The target was a DUF1905 domain-containing protein from an unclassified Cryobacterium. The site on it combined an acidic loop with a neighbouring, largely nonpolar helical patch, and the binder was a 115-residue nanobody. All structures and binding effects described here were computed, and none was measured in a laboratory.

Target sequence, possibly one domain of the protein: MPRFTTNLLQNGNNVGIVIPDAVVAELGGGDAVEVTIVRDDEPREVEVPPTLALALAEDSDATAAWNRLSYSRRKEYARAIADAKGDDTRARRVGKTIADLRGVS

Starting nanobody: QVQLQESGGGLVQAGGSLRLSCAVSGISVSLAQLYWYRQAPGKQRELVAIIDRGGETAYADSAKGRFTISRDNTKNTVYLQMDNLKPEDTAVYYCNARRLGRQYWGQGTQVTVSS

Co-folded model of the target and the binder:
Amino acid sequence: MPRFTTNLLQNGNNVGIVIPDAVVAELGGGDAVEVTIVRDDEPREVEVPPTLALALAEDSDATAAWNRLSYSRRKEYARAIADAKGDDTRARRVGKTIADLRGVS
Amino acid sequence: QVQLQESGGGLVQAGGSLRLSCAVSGISVSLAQLYWYRQAPGKQRELVAIIDRGGETAYADSAKGRFTISRDNTKNTVYLQMDNLKPEDTAVYYCNARRLGRQYWGQGTQVTVSS
């Protein structure tokens, strides 16, 4: 029984999933299949911008503080860094975030 | 089930180049944040390069200007191009994928840079 994880896709008013080619090959195209879909109940996760992820990886105290933040606080920091126009602004926002996490501003 | 398998490591002289590949199955690389780490003997594993779902990248200072992370969504594969290699780059290199709060690791590939 093949299993895979995917995201729901929206196309106008329709919602669907893409079946991986390997799964299609295993099942054989053209036949009726029974599909079981369950929500992937992973904890809510903020995607950390690459520059912040790198800075956190190098600072264990900041990483611990980051993990103690609420979801909305993590989202605010991540959004501010992702929205930066240019490398200098992004670097400053990463530096500010690390300083805040370590308790200095 | 998610599997990551690295390849492309080996022995190379200083100043040389290698391209590492990480074949991914069970998740789409387009939906994950992707990382290359490395670990030299006796040292802690360090993050070398990262690429997010939008294609934004970042590199450790030791890798900037020499290494390039990329991905091919059609082949579901992540790459690390390593140029101007130095003996200090000798390590086992691991790819890692993060999606929905979970991380998945490959087995690693050895890179050895001789002087």
């Amino acid at each position: 029984m093949p299993r895979f994880t995917t995201n729901l896709l929206q196309n106008g008013n329709n919602v669907g999933i893409v079946i991986p080619d390997a799964v299609v090959a295993e099942l054989g195209g053209g036949d009726a299949v029974e599909v079981t879909i369950v929500r992937d109940d992973e904890p809510r996760e903020v995607e950390v911008p690459p520059t912040l992820a790198l800075a956190l990886a190098e600072d264990s105290d900041a990483t611990a503080a980051w993990n103690r933040l609420s979801y909305s606080r993590r989202k605010e920091y991540a959004r501010a860094i992702a929205d930066a126009k240019g490398d200098d602004t992004r670097a400053r926002r990463v530096g500010k975030t690390i300083a805040d996490l370590r308790g200095v501003s | 089930q998610v599997q990551l398998q690295e390849s492309g490591g080996g022995l190379v002289q200083a100043g040389g180049s290698l391209r590492l590949s990480c074949a991914v199955s069970g998740i789409s690389v387009s939906l994950a944040q992707l990382y290359w780490y490395r670990q030299a003997p006796g040292k802690q594993r360090e993050l070398v390069a990262i690429i997010d779902r939008g294609g934004e990248t970042a590199y450790a200072d030791s890798a900037k200007g020499r290494f390039t992370i990329s991905r091919d969504n059609t082949k579901n594969t992540v790459y690390l191009q390593m140029d101007n290699l130095k003996p200090e780059d000798t390590a086992v290199y691991y790819c890692n994928a993060r999606r929905l709060g979970r991380q998945y690791w490959g087995q690693g590939t050895q890179v050895t840079v001789s002087s």

With each chain numbered sequentially, the target's loop offered Glu42, Pro43, Glu45 and Glu47, and its helices offered Pro50, Thr51, Ala53, Leu54, Ala57 and Arg90. The nanobody covered the helical patch with framework residue Leu47 and with CDR2, the second of its three binding loops. Its Arg53 and Arg98 formed salt bridges with the acidic loop.

The first step replaced Ile50 with Leu and Tyr59 with Leu, both in CDR2, and the design ranked worse. Ile50 had rested against target Pro50 and Ala53, while Tyr59 had only grazed Leu54. The new design could not be placed reliably on the target, so there were no contacts to explain the result. The starting design remained the running best.

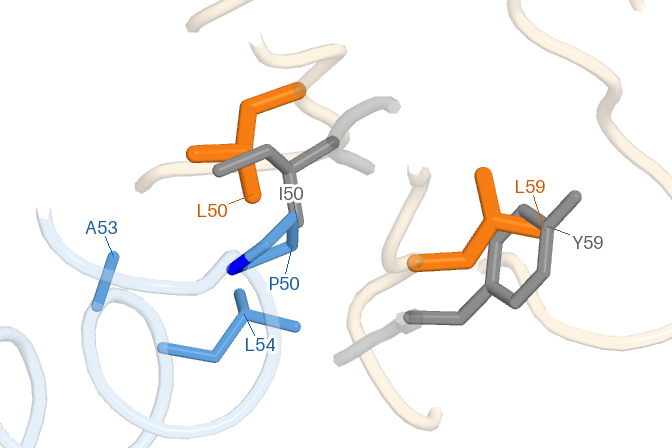
Ile50 to Leu and Tyr59 to Leu, with old side chains in gray, new ones in orange, and target Pro50, Ala53 and Leu54 in blue. The close-ups each come from a single predicted structure, whose polar contacts are dashed; only those that persist from model to model count as bonds in the text.

Gln33 to Val, in CDR1, left the ranking about the same. The glutamine had hydrogen-bonded to the backbone of target Val48. Valine's side chain cannot do that, but it leaned on Glu47, which may have been an even trade. Gln33 stayed.

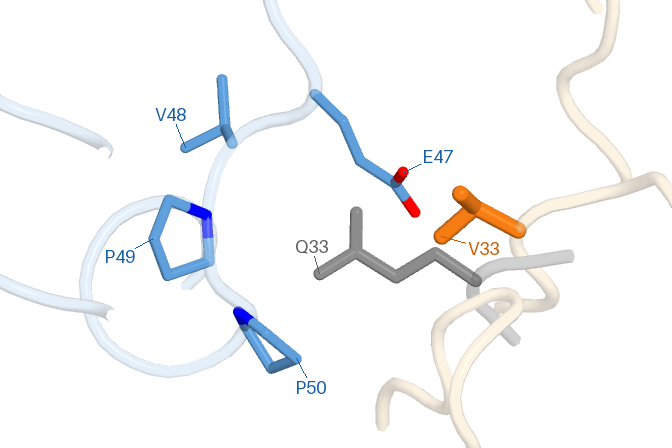
Gln33 to Val beside target Glu47, Val48, Pro49 and Pro50.

Ile50 to Val, in CDR2, was a predicted gain and became the running best. Valine, one carbon smaller, kept the contact with target Pro50 and gave up Ala53, which the nanobody's Leu47 now reached. The smaller side chain may have let the helix settle more comfortably against the framework.

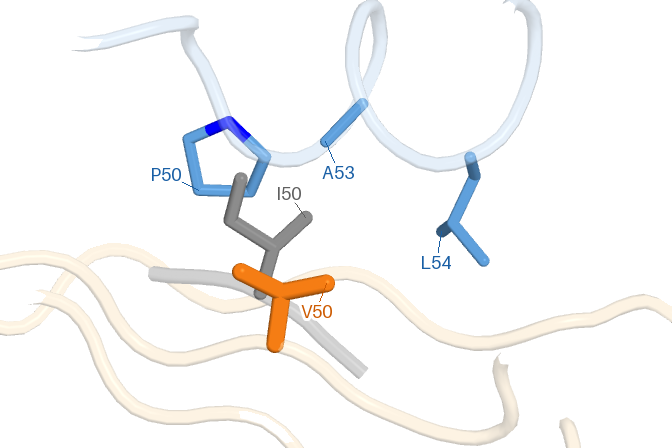
Ile50 to Val facing target Pro50, Ala53 and Leu54.

Next came Tyr35 to Val in CDR1 with Val50 to Leu, a pair that ranked far worse and was dropped. Tyr35 had brushed target Ala53 and Val50 had sat against Pro50, but the new complex had no dependable arrangement. Both designs with Leu50 had ended this way, hinting that leucine's branching fits poorly here, though each also carried another replacement.

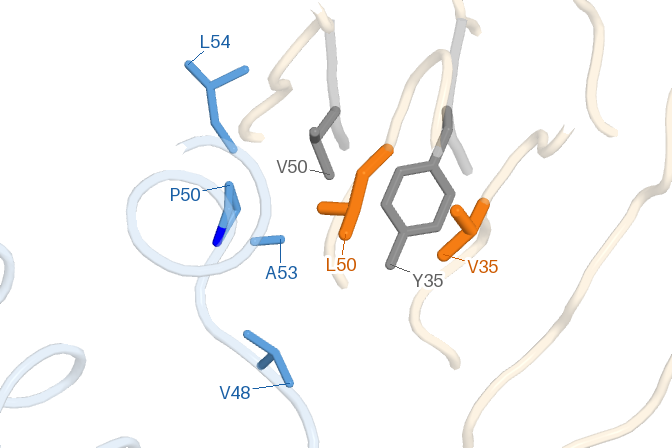
Val50 to Leu and Tyr35 to Val near target Val48, Pro50, Ala53 and Leu54.

In CDR3, Arg98 to Glu with Arg99 to Asn was predicted to diminish binding. Arg98's salt bridge to target Glu45 disappeared, the new glutamate lay near the likewise negative Glu47, and the nanobody shifted. Position 99 went from no steady contact to a faint one with target Arg3. Losing positive charge beside an acidic loop was a plausible cause, and both arginines stayed.

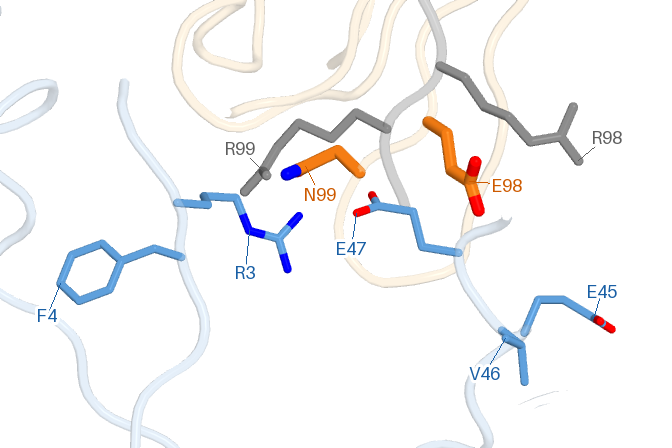
Arg98 to Glu and Arg99 to Asn with target Arg3, Glu45 and Glu47.

Asp52 to Ala, in CDR2, was predicted to boost binding. The aspartate had touched target Pro50 while holding its negative charge close to Glu47. Alanine kept the proline contact, and the nanobody's neighbouring Arg53 gained a backbone hydrogen bond to Glu47. Removing the repulsion probably let the two loops fit together better. Ala52 joined Val50 in the running best.

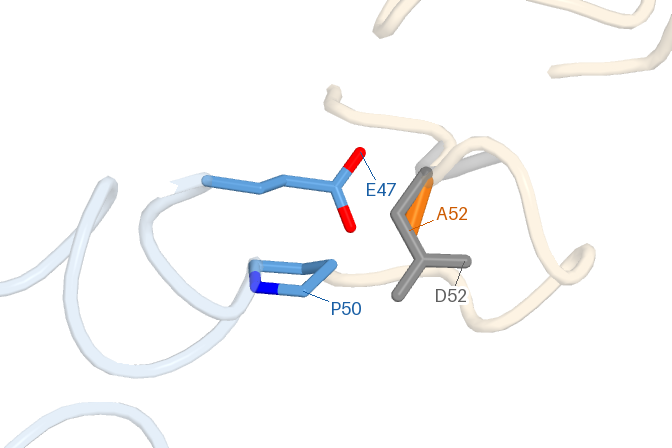
Asp52 to Ala beside target Glu47 and Pro50.

One position along, Arg53 to Lys made no appreciable difference to the ranking and was not adopted. Lysine still lay against target Glu47 and kept the backbone hydrogen bond, but lacked arginine's salt bridge. That suggested the bridge itself was dispensable when a long, flexible, positive side chain remained.

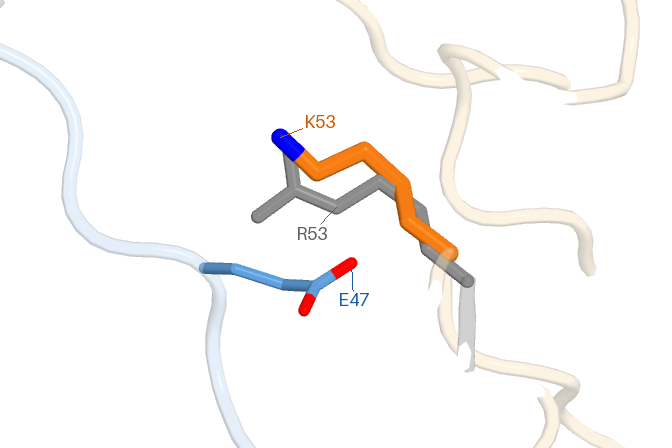
Arg53 to Lys next to target Glu47.

Thr57 to Gln, also in CDR2, ranked level with the running best and was set aside. Although the nanobody shifted, both side chains only skimmed target Pro50, so the extra length apparently found little to hold.

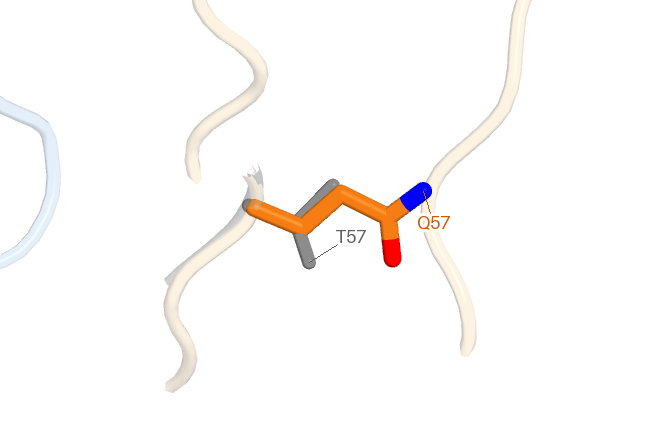
Thr57 to Gln, with no target residue close enough to be drawn.

Combining Ala58 to Val in CDR2 with Arg98 to His in CDR3 gave a large predicted loss. Valine kept alanine's contacts with target Pro50 and Thr51 and added Leu54. Histidine, shorter than arginine and mostly uncharged, lost the Glu45 salt bridge and found no lasting partner. The nanobody moved, and its Arg53 lost the backbone hydrogen bond to Glu47. The missing bridge, crowding at position 58 or both could have been responsible, and neither replacement was kept.

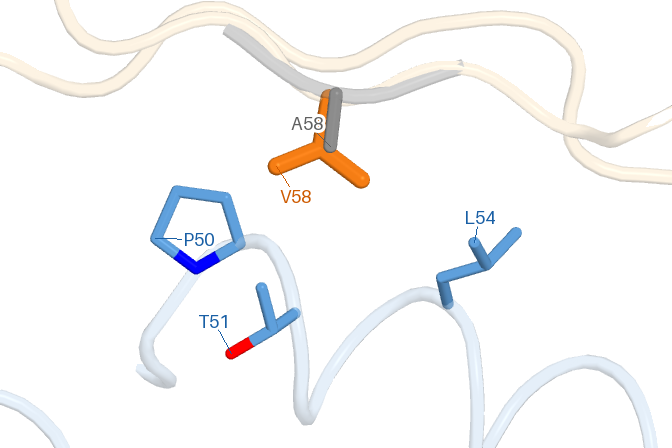
Ala58 to Val against target Pro50, Thr51 and Leu54, with the old binder laid onto the new pose.

With Arg53 to His and Arg98 to Tyr, the nanobody was expected to be a much weaker binder. The salt bridges to target Glu47 and Glu45 vanished, and His53 hardly reached Glu47. Tyr98 lay along Glu45, Val46 and Glu47 and hydrogen-bonded to the backbone of both glutamates, but the binder shifted and its Asp61 came near the like charge of target Glu58. The new contacts apparently could not make up for the other changes, and the pair was discarded.

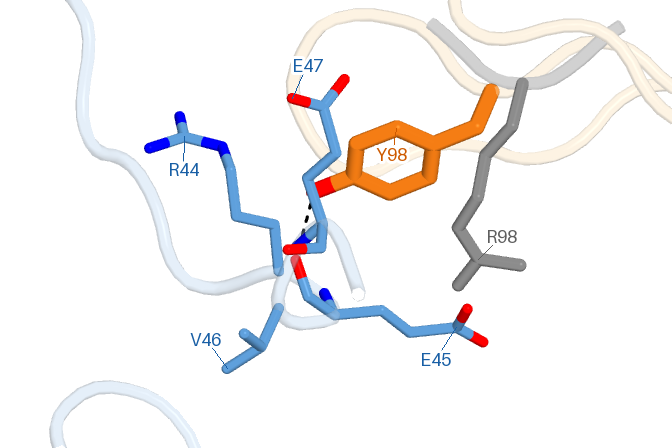
Arg98 to Tyr alongside target Arg44, Glu45, Val46 and Glu47.

Thr57 to Ile brought neither a predicted gain nor a loss, and threonine stayed. The more hydrophobic side chain remained at the fringe of target Pro50, presumably with little surface to bury.

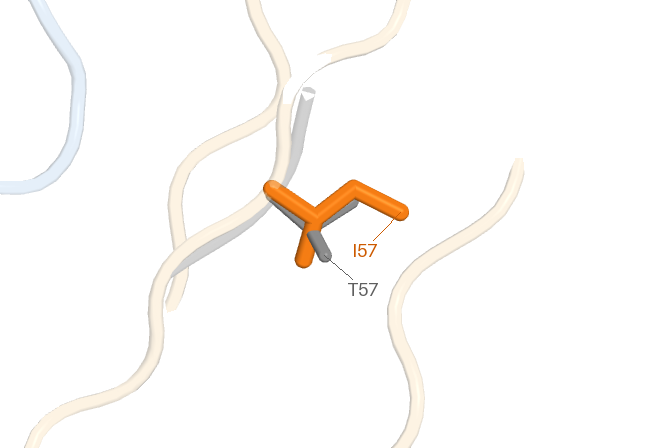
Thr57 to Ile, with the old binder laid onto the new pose and no target residue near enough to draw.

Arg53 to Tyr, made alone, ranked far worse and was rejected. Arginine's close fit, salt bridge and backbone hydrogen bond with target Glu47 gave way to a glancing touch, and the nanobody moved. Given that lysine had been tolerated, a stiff, neutral ring seemed a poor substitute for a flexible, positive chain beside this glutamate.

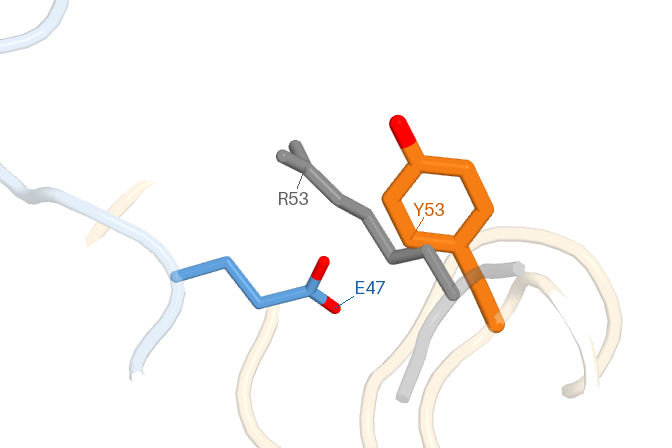
Arg53 to Tyr next to target Glu47.

In CDR3, Gly101 to Lys ranked about the same and was not kept. Glycine had scarcely met target Glu45, whereas lysine lay against it and made a backbone hydrogen bond. Its positive charge also came near target Arg74, which may have cancelled any benefit.

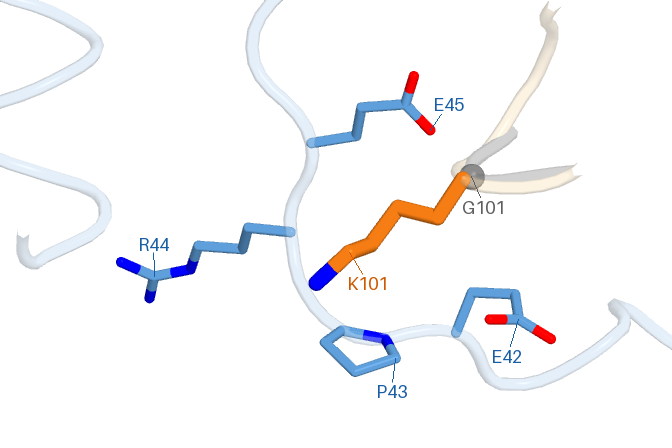
Gly101 to Lys near target Glu42, Pro43, Arg44 and Glu45, with the old binder laid onto the new pose.

A step pairing Thr57 to Ser with Gly101 to Ala left predicted binding essentially unchanged, and the running best stood. These small replacements preserved the marginal contacts of position 57 with target Pro50 and of position 101 with Glu45.

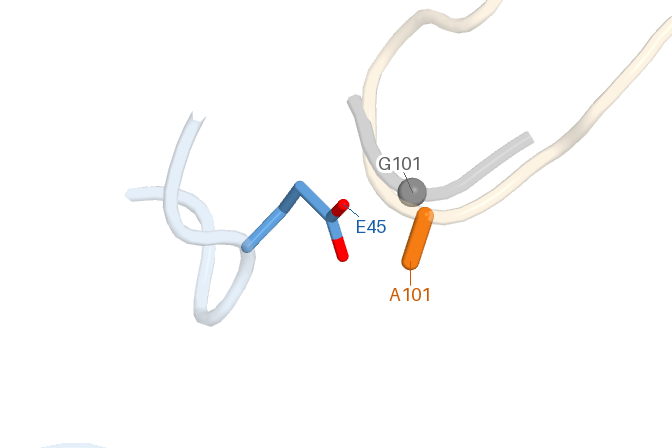
Gly101 to Ala beside target Glu45.

Thr57 to Asp was neutral in the ranking and was not carried forward. Like threonine, aspartate only brushed target Pro50. Unlike the original Asp52, it had no like charge close by on the target, which could explain why an acid was tolerated here.

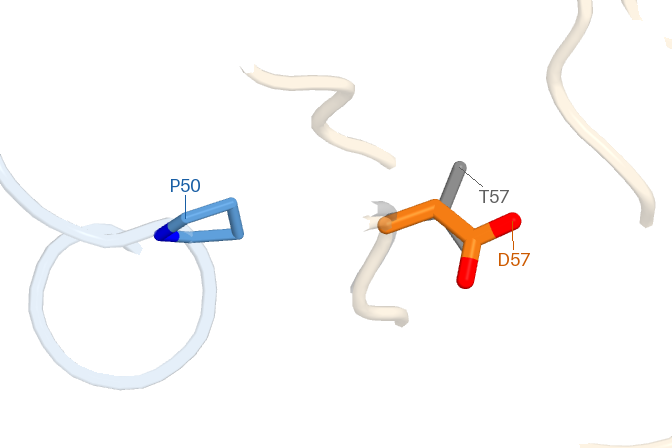
Thr57 to Asp near target Pro50.

The design with Gly101 to Leu was expected to bind about as well as the running best, so glycine remained. Leucine made fuller contact with target Glu45, but a hydrophobic side chain may have had little to gain against a charged loop.

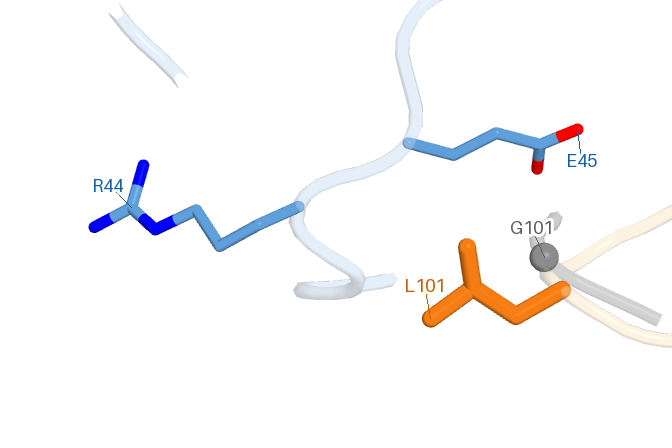
Gly101 to Leu beside target Arg44 and Glu45.

Gln33 to Thr in CDR1, together with Tyr59 to Leu in CDR2, ranked better, and both entered the running best. Gln33 had by now been leaning on target Glu47 as well as hydrogen-bonding to the Val48 backbone. Threonine stayed against Glu47 and hydrogen-bonded to it instead of Val48. Leu59, like the tyrosine, only grazed target Leu54. Threonine resembles valine in shape but has a hydroxyl suited to a carboxylate, making the new bond an attractive explanation. However, neither replacement was tested alone, so the credit belonged to the pair.

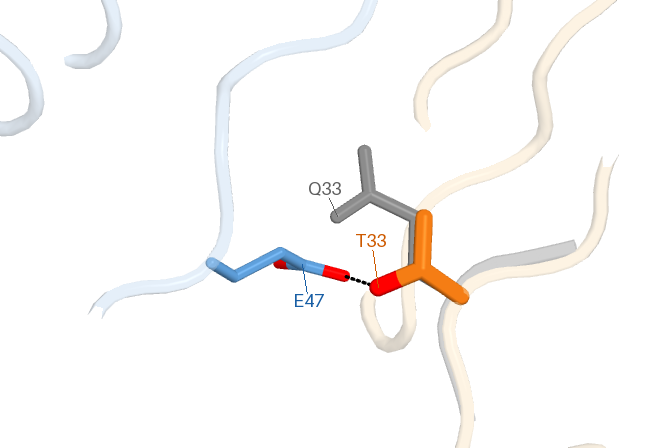
Gln33 to Thr facing target Glu47, with the old binder laid onto the new pose.

Ser30 to Ile, in CDR1, left the ranking about where it was and was not retained. Neither side chain made a consistent contact with the target.

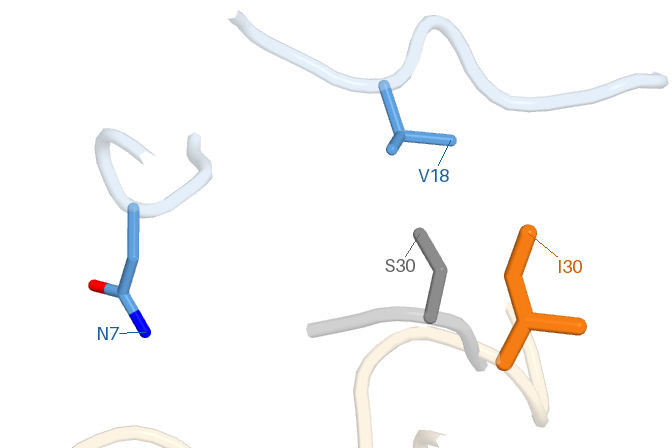
Ser30 to Ile with target Asn7 and Val18.

The best design overall carried Gln33 to Thr, Ile50 to Val, Asp52 to Ala and Tyr59 to Leu. It ranked far better than the start, though confidence in its predicted interface was only moderate.

Final nanobody: QVQLQESGGGLVQAGGSLRLSCAVSGISVSLATLYWYRQAPGKQRELVAVIARGGETALADSAKGRFTISRDNTKNTVYLQMDNLKPEDTAVYYCNARRLGRQYWGQGTQVTVSS

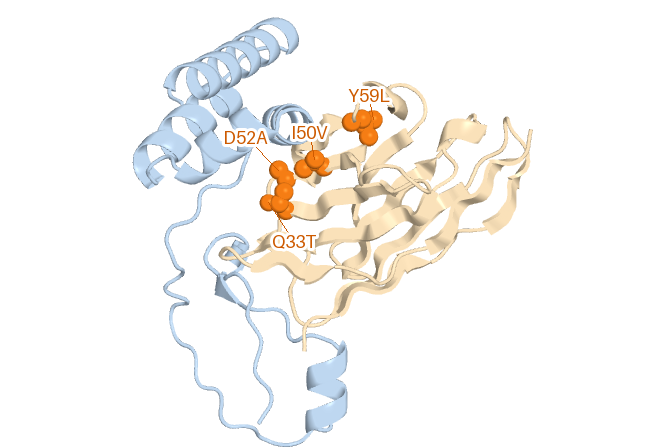
The whole final complex, with the target in pale blue, the binder in pale orange and side chains that differ from the start as orange spheres.

Against this target's helical patch, the predictions favored compact nonpolar side chains. The nanobody's Val50, Ala52 and Ala58 gathered around target Pro50, while its Leu47 covered Ala53, Leu54 and Ala57. Its Glu56 also touched Pro50 and formed a salt bridge with target Arg90. Leu50 and Val58 appeared only in pairs that ranked worse, making them suspect rather than ruled out.

Along the acidic loop, the predictions favored hydrogen bonding and long, positive side chains. The nanobody's Thr33 and Arg53 engaged target Glu47, with lysine an acceptable alternative at 53, and its Arg98 formed a salt bridge with Glu45. Its Leu100 rested on target Glu42 and Pro43 and, like Gly101, made a backbone hydrogen bond to Glu45. Binder positions 30, 57 and 101 accepted every replacement tried without a predicted gain. The choices to avoid were an acid at 52, an aromatic ring at 53 and, on the evidence of paired replacements only, giving up the arginine at 98.